# Substitutions in a minibinder against a Bacteroidota cyclic nucleotide-binding protein

The target is a cyclic nucleotide-binding protein from Bacteroidota, possibly just one domain of it.

Target sequence: MIAQVIAYFNSICSMPAELVADLERLVEIKELKKDDFLLKAGKISNHASWILKGLVRSFYLKDTEEITTKFLWEGATVTSVYSFYSRKPGNENIVALEDTTLAMLRFDDLQYLYKNHPVFNYIGRVITEQYLYMLEIEVYNLRKQKAEDRYQFIVKHLPDLLQRVPLKYLATYLGMNLETLSRIRAKR

Starting binder sequence: RRFTPDDAWEEIKRLERRLEEALRRSGDPELRRLLRLVRDVRRETSPDDPRVLFFLYFILQEALSFIFRLAARGGEDASELYAILFRR

The two are predicted to dock like this:
């Protein structure tokens, strides 16, 4: 299990043995059952995580309404950016939609690795830059597209996502009520 | 300056070229599936199509997922593919 995330880091930049040894000691494996929370609103996010198997949903509450911001699956980096880096509670919930296995590094262990391993600083920068690039695309997407167009793309090109994600959570991701989405799906 | 549909469309074309290059070195079925997705998006859209931004987001997430799984299998192909797909 740990070997998988170490292999991923190695694919970015070859790691010396002492870095690999530290990672093997510091990486924690977490198992979540379907519907288990990785993070609840009001808590501080203490880990940067990578999904080894499974799928999670990120959401926050606007009054009583759930707003889904992301679906993340195998290979994704999972953290609540504000809470993790500011070390303050945030409003984000992260929940498993299926049985999920994560490789995790605590915030303090991550700082230790950055201080003691220049190669891991490079790896961390590359991962962070990729994450930031995808966030920029995501922000522009939410401002520029109709929900129905996003749904039709998912139906046509990402059928595995439709199988893995309950329709109700897809509706909150698209910004549609479930009844409207159900009618659109039924017309197909 | 803002990231535009034209920027996203150019990125999709770049990814198509880089995935074709990678596929010539590897016969991986997941790589073929990703290339098919990229090709379908390029063929169904145009430089001014605002939907391209949404499509690019999911293409990149699929590409990262593929690299992650490829790295887990061992060998040098994952680091080579990472460089091809994400190094500008």
């Amino acid at each position: 299990m740990i070997a998988q995330v170490i292999a991923y880091f190695n694919s970015i930049c070859s790691m010396p043995a002492e870095l690999v040894a530290d990672l093997e000691r510091l990486v924690e494996i977490k198992e979540l059952k379907k519907d288990d929370f990785l993070l609840k609103a009001g808590k501080i996010s203490n880990h940067a995580s990578w999904i080894l198997k499974g799928l999670v949903r990120s959401f926050y509450l606007k009054d009583t309404e759930e707003i889904t911001t992301k679906f993340l699956w195998e290979g994704a980096t999972v953290t609540s950016v504000y809470s993790f880096y500011s070390r303050k509670p945030g409003n984000e919930n992260i929940v498993a939609l299926e049985d999920t296995t994560l490789a995790m590094l605590r915030f303090d262990d991550l700082q230790y690795l950055y201080k003691n391993h220049p190669v891991f600083n490079y790896i961390g920068r590359v991962i962070t830059e990729q994450y930031l690039y995808m966030l920029e695309i995501e922000v522009y997407n939410l401002r520029k597209q109709k929900a129905e167009d996003r749904y039709q793309f998912i139906v046509k090109h990402l059928p595995d996502l439709l199988q893995r994600v309950p329709l109700k959570y897809l509706a909150t991701y698209l910004g549609m009520n479930l009844e409207t989405l159900s009618r659109i799906r039924a017309k197909r | 300056r803002r990231f535009t549909p034209d920027d996203a469309w150019e990125e999709i074309k770049r990814l198509e070229r880089r995935l074709e290059e990678a596929l010539r070195r590897s016969g991986d079925p997941e790589l073929r599936r990703l290339l098919r997705l990229v090709r379908d998006v390029r063929r169904e859209t145009s430089p001014d199509d605002p939907r391209v931004l949404f499509f690019l987001y999911f293409i990149l997430q699929e590409a990262l997922s593929f690299i992650f799984r490829l790295a887990a299998r061992g060998g040098e192909d994952a680091s080579e593919l990472y460089a091809i797909l994400f190094r500008r």

All structures and outcomes here were computed, not measured, with each effect judged by comparing predicted interfaces.

## 1. Q61Y/E62I/F68V

The binder bearing Q61Y/E62I/F68V was predicted to underperform the reference, meaning the best design so far, here the starting binder. All three positions lie on binder helix 3. Q61 had hydrogen-bonded to the backbone of target F71, E62 had hydrogen-bonded to target W73, and F68 had packed against target Q4, Y8, L52 and G75. The variant could not be placed reliably on the target, so its contacts are unknown and no single substitution can be blamed.

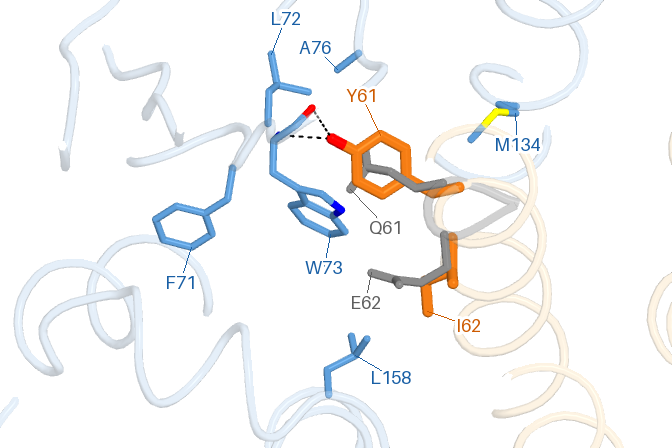
Q61Y and E62I near target F71, W73 and L158, with old side chains gray, new ones orange and target residues blue. Only one of the repeated predictions is pictured each time, with dashes for its possible hydrogen bonds; only those that persist from model to model count as bonds in the text.

## 2. E44S

When E44S was introduced into helix 2, predicted binding was essentially unchanged. Serine gave up the salt bridge to target K156 and found no stable partner. Binder D40 formed a bridge to that lysine instead, which may have compensated. The reference was kept.

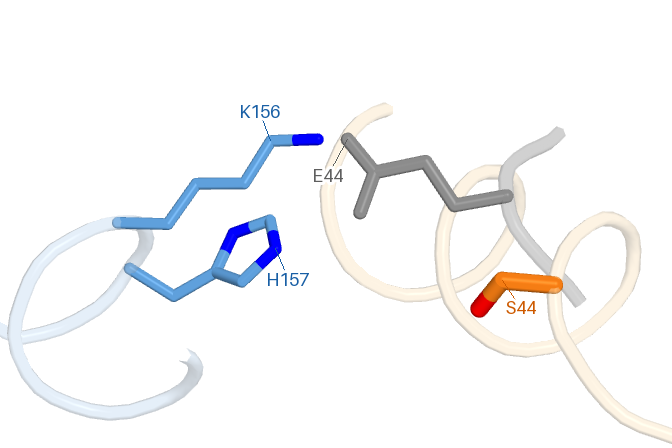
E44S beside target K156 and H157.

## 3. L56W/Y57A

The next variant, L56W/Y57A on helix 3, was predicted to bind about as tightly as the reference. Leucine had packed against target I137, which the bulkier tryptophan only grazed. Alanine lost the tyrosine's contacts with target M134 and E138 but met I137. The patch appeared to tolerate rearrangement, and neither substitution was retained.

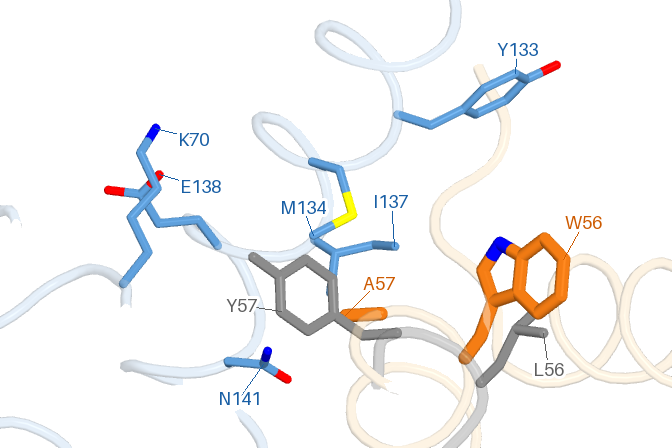
L56W and Y57A with target M134, I137 and E138.

## 4. L37M

The substitution L37M, on helix 2, brought a predicted improvement. Methionine packed against target F153 and H157, just as leucine had. Its longer, more flexible side chain may fit those rings better, although the unchanged partners leave the cause uncertain. Elsewhere, binder D40 gained a salt bridge to target K156, while binder F58 lost contact with F153. This variant became the reference.

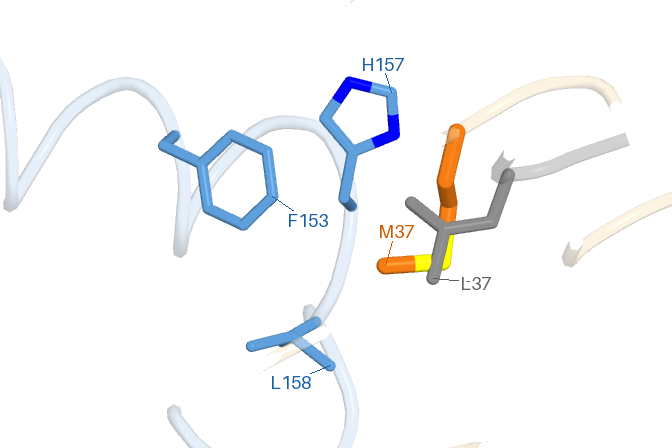
L37M beside target F153, H157 and L158.

## 5. L85Y

With L85Y in place on helix 4, the binder matched the reference in the prediction. Both leucine and tyrosine only brushed target Y133, so the added ring and hydroxyl apparently had little to engage. L85 stayed.

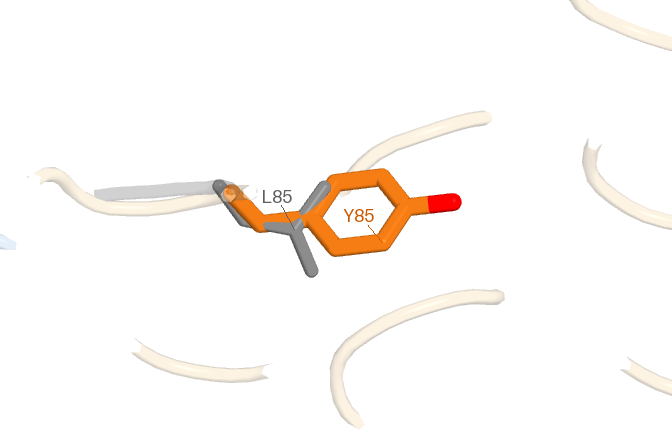
L85Y, with no target residue close enough to be drawn.

## 6. L60Y/F68N

The binder bearing L60Y/F68N, both on helix 3, was predicted to fall short of the reference. Tyrosine kept the leucine's contacts with target Y133 and M134 and added I137. Asparagine, however, retained only target G75 from the broad patch that F68 had covered. Putting a small polar group on this largely nonpolar surface was the likelier cost, though it was not tested alone. The pair was dropped.

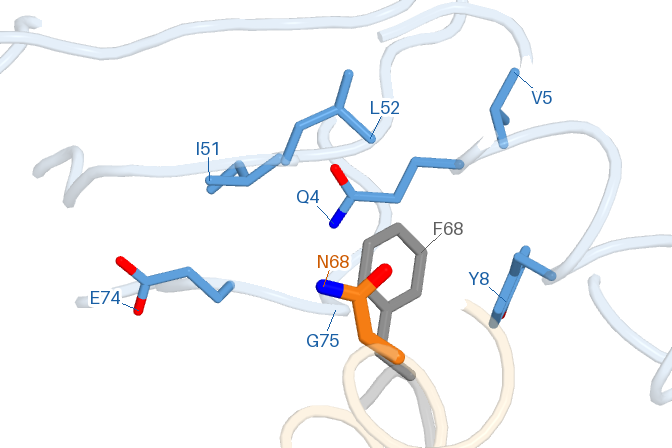
F68N amid target Q4, V5, Y8, L52 and G75.

## 7. F3M/F58Q

Introducing F3M/F58Q left predicted binding about where it was. In the binder's N-terminal loop, methionine kept packing against target Y133 and I137 but no longer against E136 or Y140. On helix 3, glutamine lost the phenylalanine's contact with target W73, reached F153 and hydrogen-bonded to Y173. Gains and losses may have cancelled, and the reference stood.

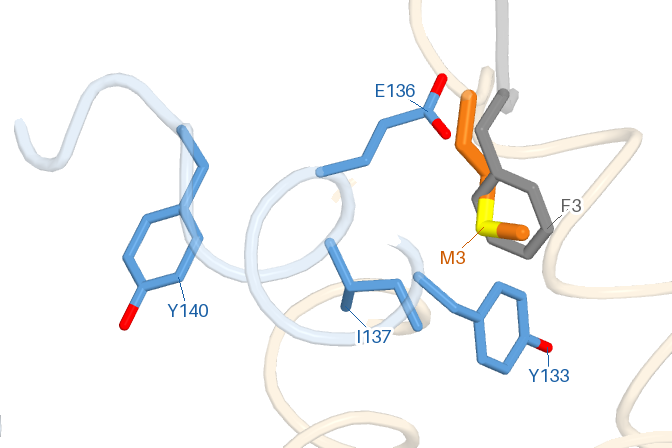
F3M beside target Y133, E136, I137 and Y140.

## 8. L53Y/F58M

The L53Y/F58M variant was predicted to bind more tightly than the reference. Near the start of helix 3, tyrosine extended the leucine's packing from target Y140 to N141. Methionine at 58 gave up target W73 and Y173, kept L158 and gained F153, which binder V41 now also touched. A flexible side chain may settle more easily than a ring among these aromatic residues, but the credit could not be divided. Both substitutions were carried forward.

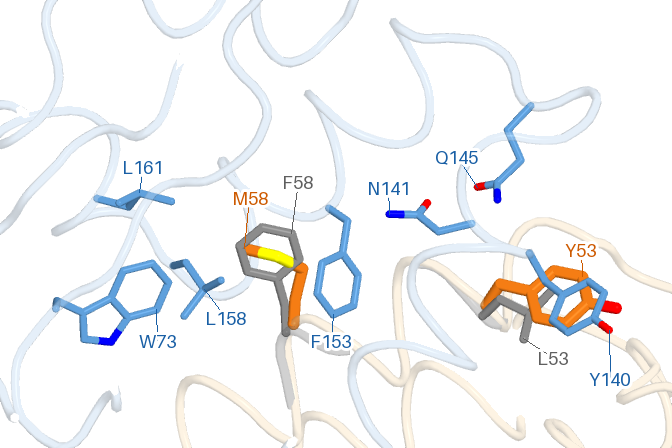
L53Y and F58M with target W73, Y140, N141, F153 and L158.

## 9. D40Y/E44K

Changing helix 2 by D40Y/E44K made no appreciable difference to predicted binding. Both salt bridges to target K156 disappeared. Tyrosine instead lay against target F153, K156 and H157, while lysine made no lasting contact. Packing may have replaced the charge pairing, which is often worth little on a surface exposed to water. The reference was unchanged.

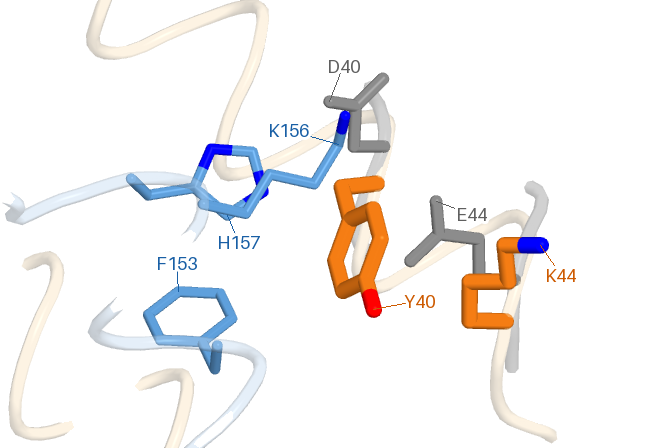
D40Y and E44K near target F153, K156 and H157.

## 10. L64V/F68W

With L64V/F68W on helix 3, the binder was predicted to underperform the reference. Position 64 touched the target only lightly before and after. Tryptophan kept the phenylalanine's partners and added target V5, W50 and E74, yet binder Y82 and F86 lost contacts with target Q130, Y133 and M134. The larger ring may have displaced helix 4, a reminder that more local contact need not improve the whole interface. Neither substitution was kept.

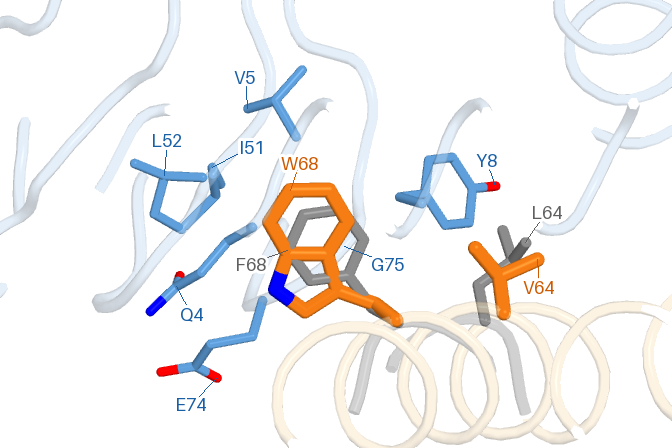
L64V and F68W with target Q4, V5, Y8, L52, E74 and G75.

## 11. Y53L/Y82F

The binder bearing Y53L/Y82F performed like the reference in the prediction. The restored leucine packed against target Y140 and N141 as tyrosine had, suggesting that position 53 did not need a ring. On helix 4, phenylalanine lost target Y8 but held V126 and Q130, so the hydroxyl of Y82 seemed dispensable. The reference kept both tyrosines.

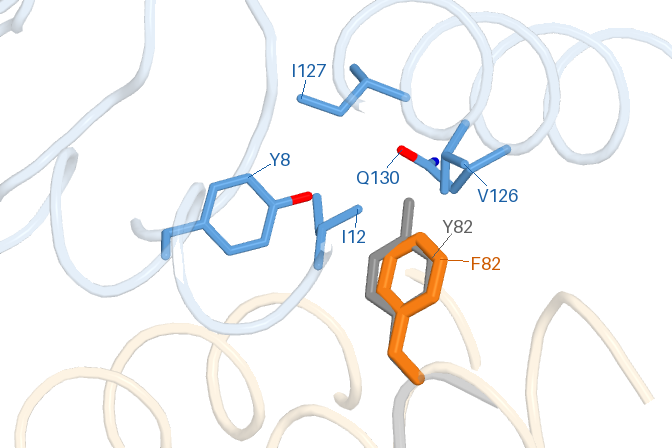
Y82F beside target Y8, V126 and Q130.

## 12. F55Y/I67A

When F55Y/I67A was introduced into helix 3, predicted binding improved. Tyrosine packed against target F153 as phenylalanine had, and alanine gave up the isoleucine's faint contact with target Y8. These contacts do not explain the gain. The neighboring region may have settled differently, since binder A72 and S79 now reached target Q4 and S11, though other contacts there were lost. This variant became the reference.

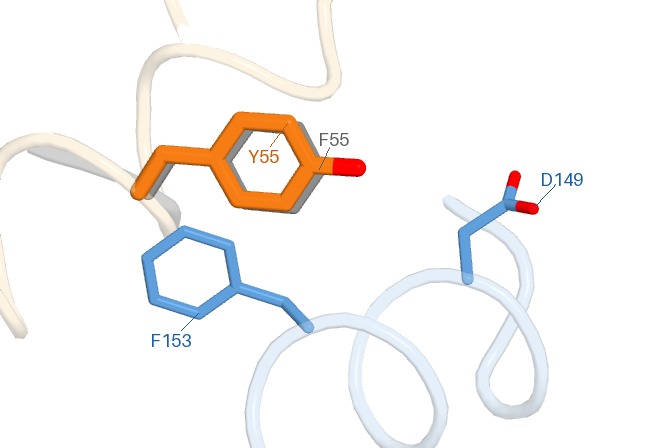
F55Y near target D149 and F153.

## 13. L56F/E62K/Y82H

The L56F/E62K/Y82H variant was predicted to bind more loosely than the reference. Phenylalanine at 56 added target Y133 to the existing I137 contact. Lysine at 62 still packed against target L158 but lost the glutamate's hydrogen bond to W73, whose ring NH needs an acceptor that lysine cannot supply. Histidine at 82 kept target I12 but lost V126. Either loss could have contributed, and the variant was set aside.

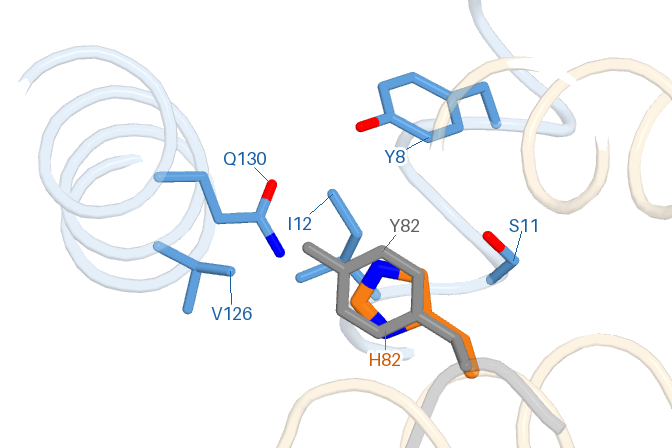
Y82H near target S11, I12 and V126.

## 14. Y82N

The single substitution Y82N produced a decline in predicted binding. Tyrosine had packed against target I12 and V126, whereas asparagine only skimmed S11 and I12. Together with the tolerated phenylalanine and the poorer histidine variant, this suggested that the site favors a large, mostly nonpolar ring. Y82 stayed.

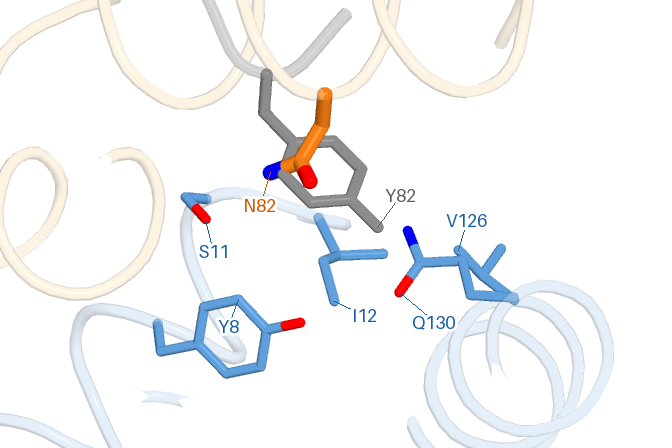
Y82N near target S11, I12 and V126.

## 15. E44R/Y53P/M58Q

With E44R/Y53P/M58Q in place, the binder was predicted to outperform the reference. Arginine replaced the salt bridge to target K156 with a nearby like charge, hardly an obvious benefit. Proline, often tolerated in a helix's first turn, kept packing against target Y140, and its backbone hydrogen-bonded to N141. Glutamine held the methionine's contacts with target F153 and L158 and added a hydrogen bond to Y173. The new bonds may have helped, but Q58 had brought no gain alongside F3M, and no substitution here was isolated. All three were kept.

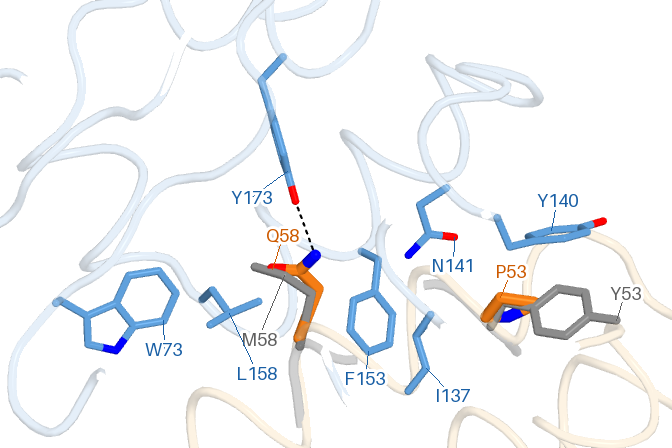
Y53P and M58Q with target Y140, N141, F153, L158 and Y173.

## The final design

That variant was the best overall and was predicted to bind far better than the start, with a confidently modelled interface. It carried L37M/E44R/L53P/F55Y/F58Q/I67A.

Final binder sequence: RRFTPDDAWEEIKRLERRLEEALRRSGDPELRRLLRMVRDVRRRTSPDDPRVPFYLYQILQEALSFAFRLAARGGEDASELYAILFRR

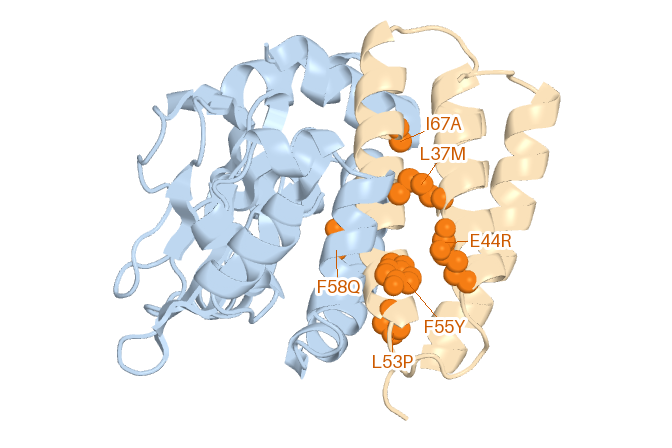
The final complex, with the target pale blue, the binder pale orange and side chains that differ from the start as orange spheres.

## What the predictions favor for this target

Binder helix 3 carried most of the modelled interface. The predictions favored phenylalanine at 68, against target Y8, L52 and G75, and hydrogen-bonding side chains at 61 and 62, facing the target's F71 backbone and W73. These preferences came from combined substitutions. F54, against target R150, I154 and Y173, made extensive contacts but was never varied.

Around target F153, the favored designs had methionine at 37, tyrosine at 55 and a flexible methionine or glutamine at 58. On helix 4, position 82 favored tyrosine or phenylalanine near target I12 and V126. Position 53 accepted several side chains against target Y140, and the salt bridges to target K156 appeared optional.

The clearest thing to avoid was a small polar residue at 82. Every variant that replaced F68, whether with a smaller or a larger residue, or that removed the hydrogen-bond acceptor at 62, was also predicted to bind less well.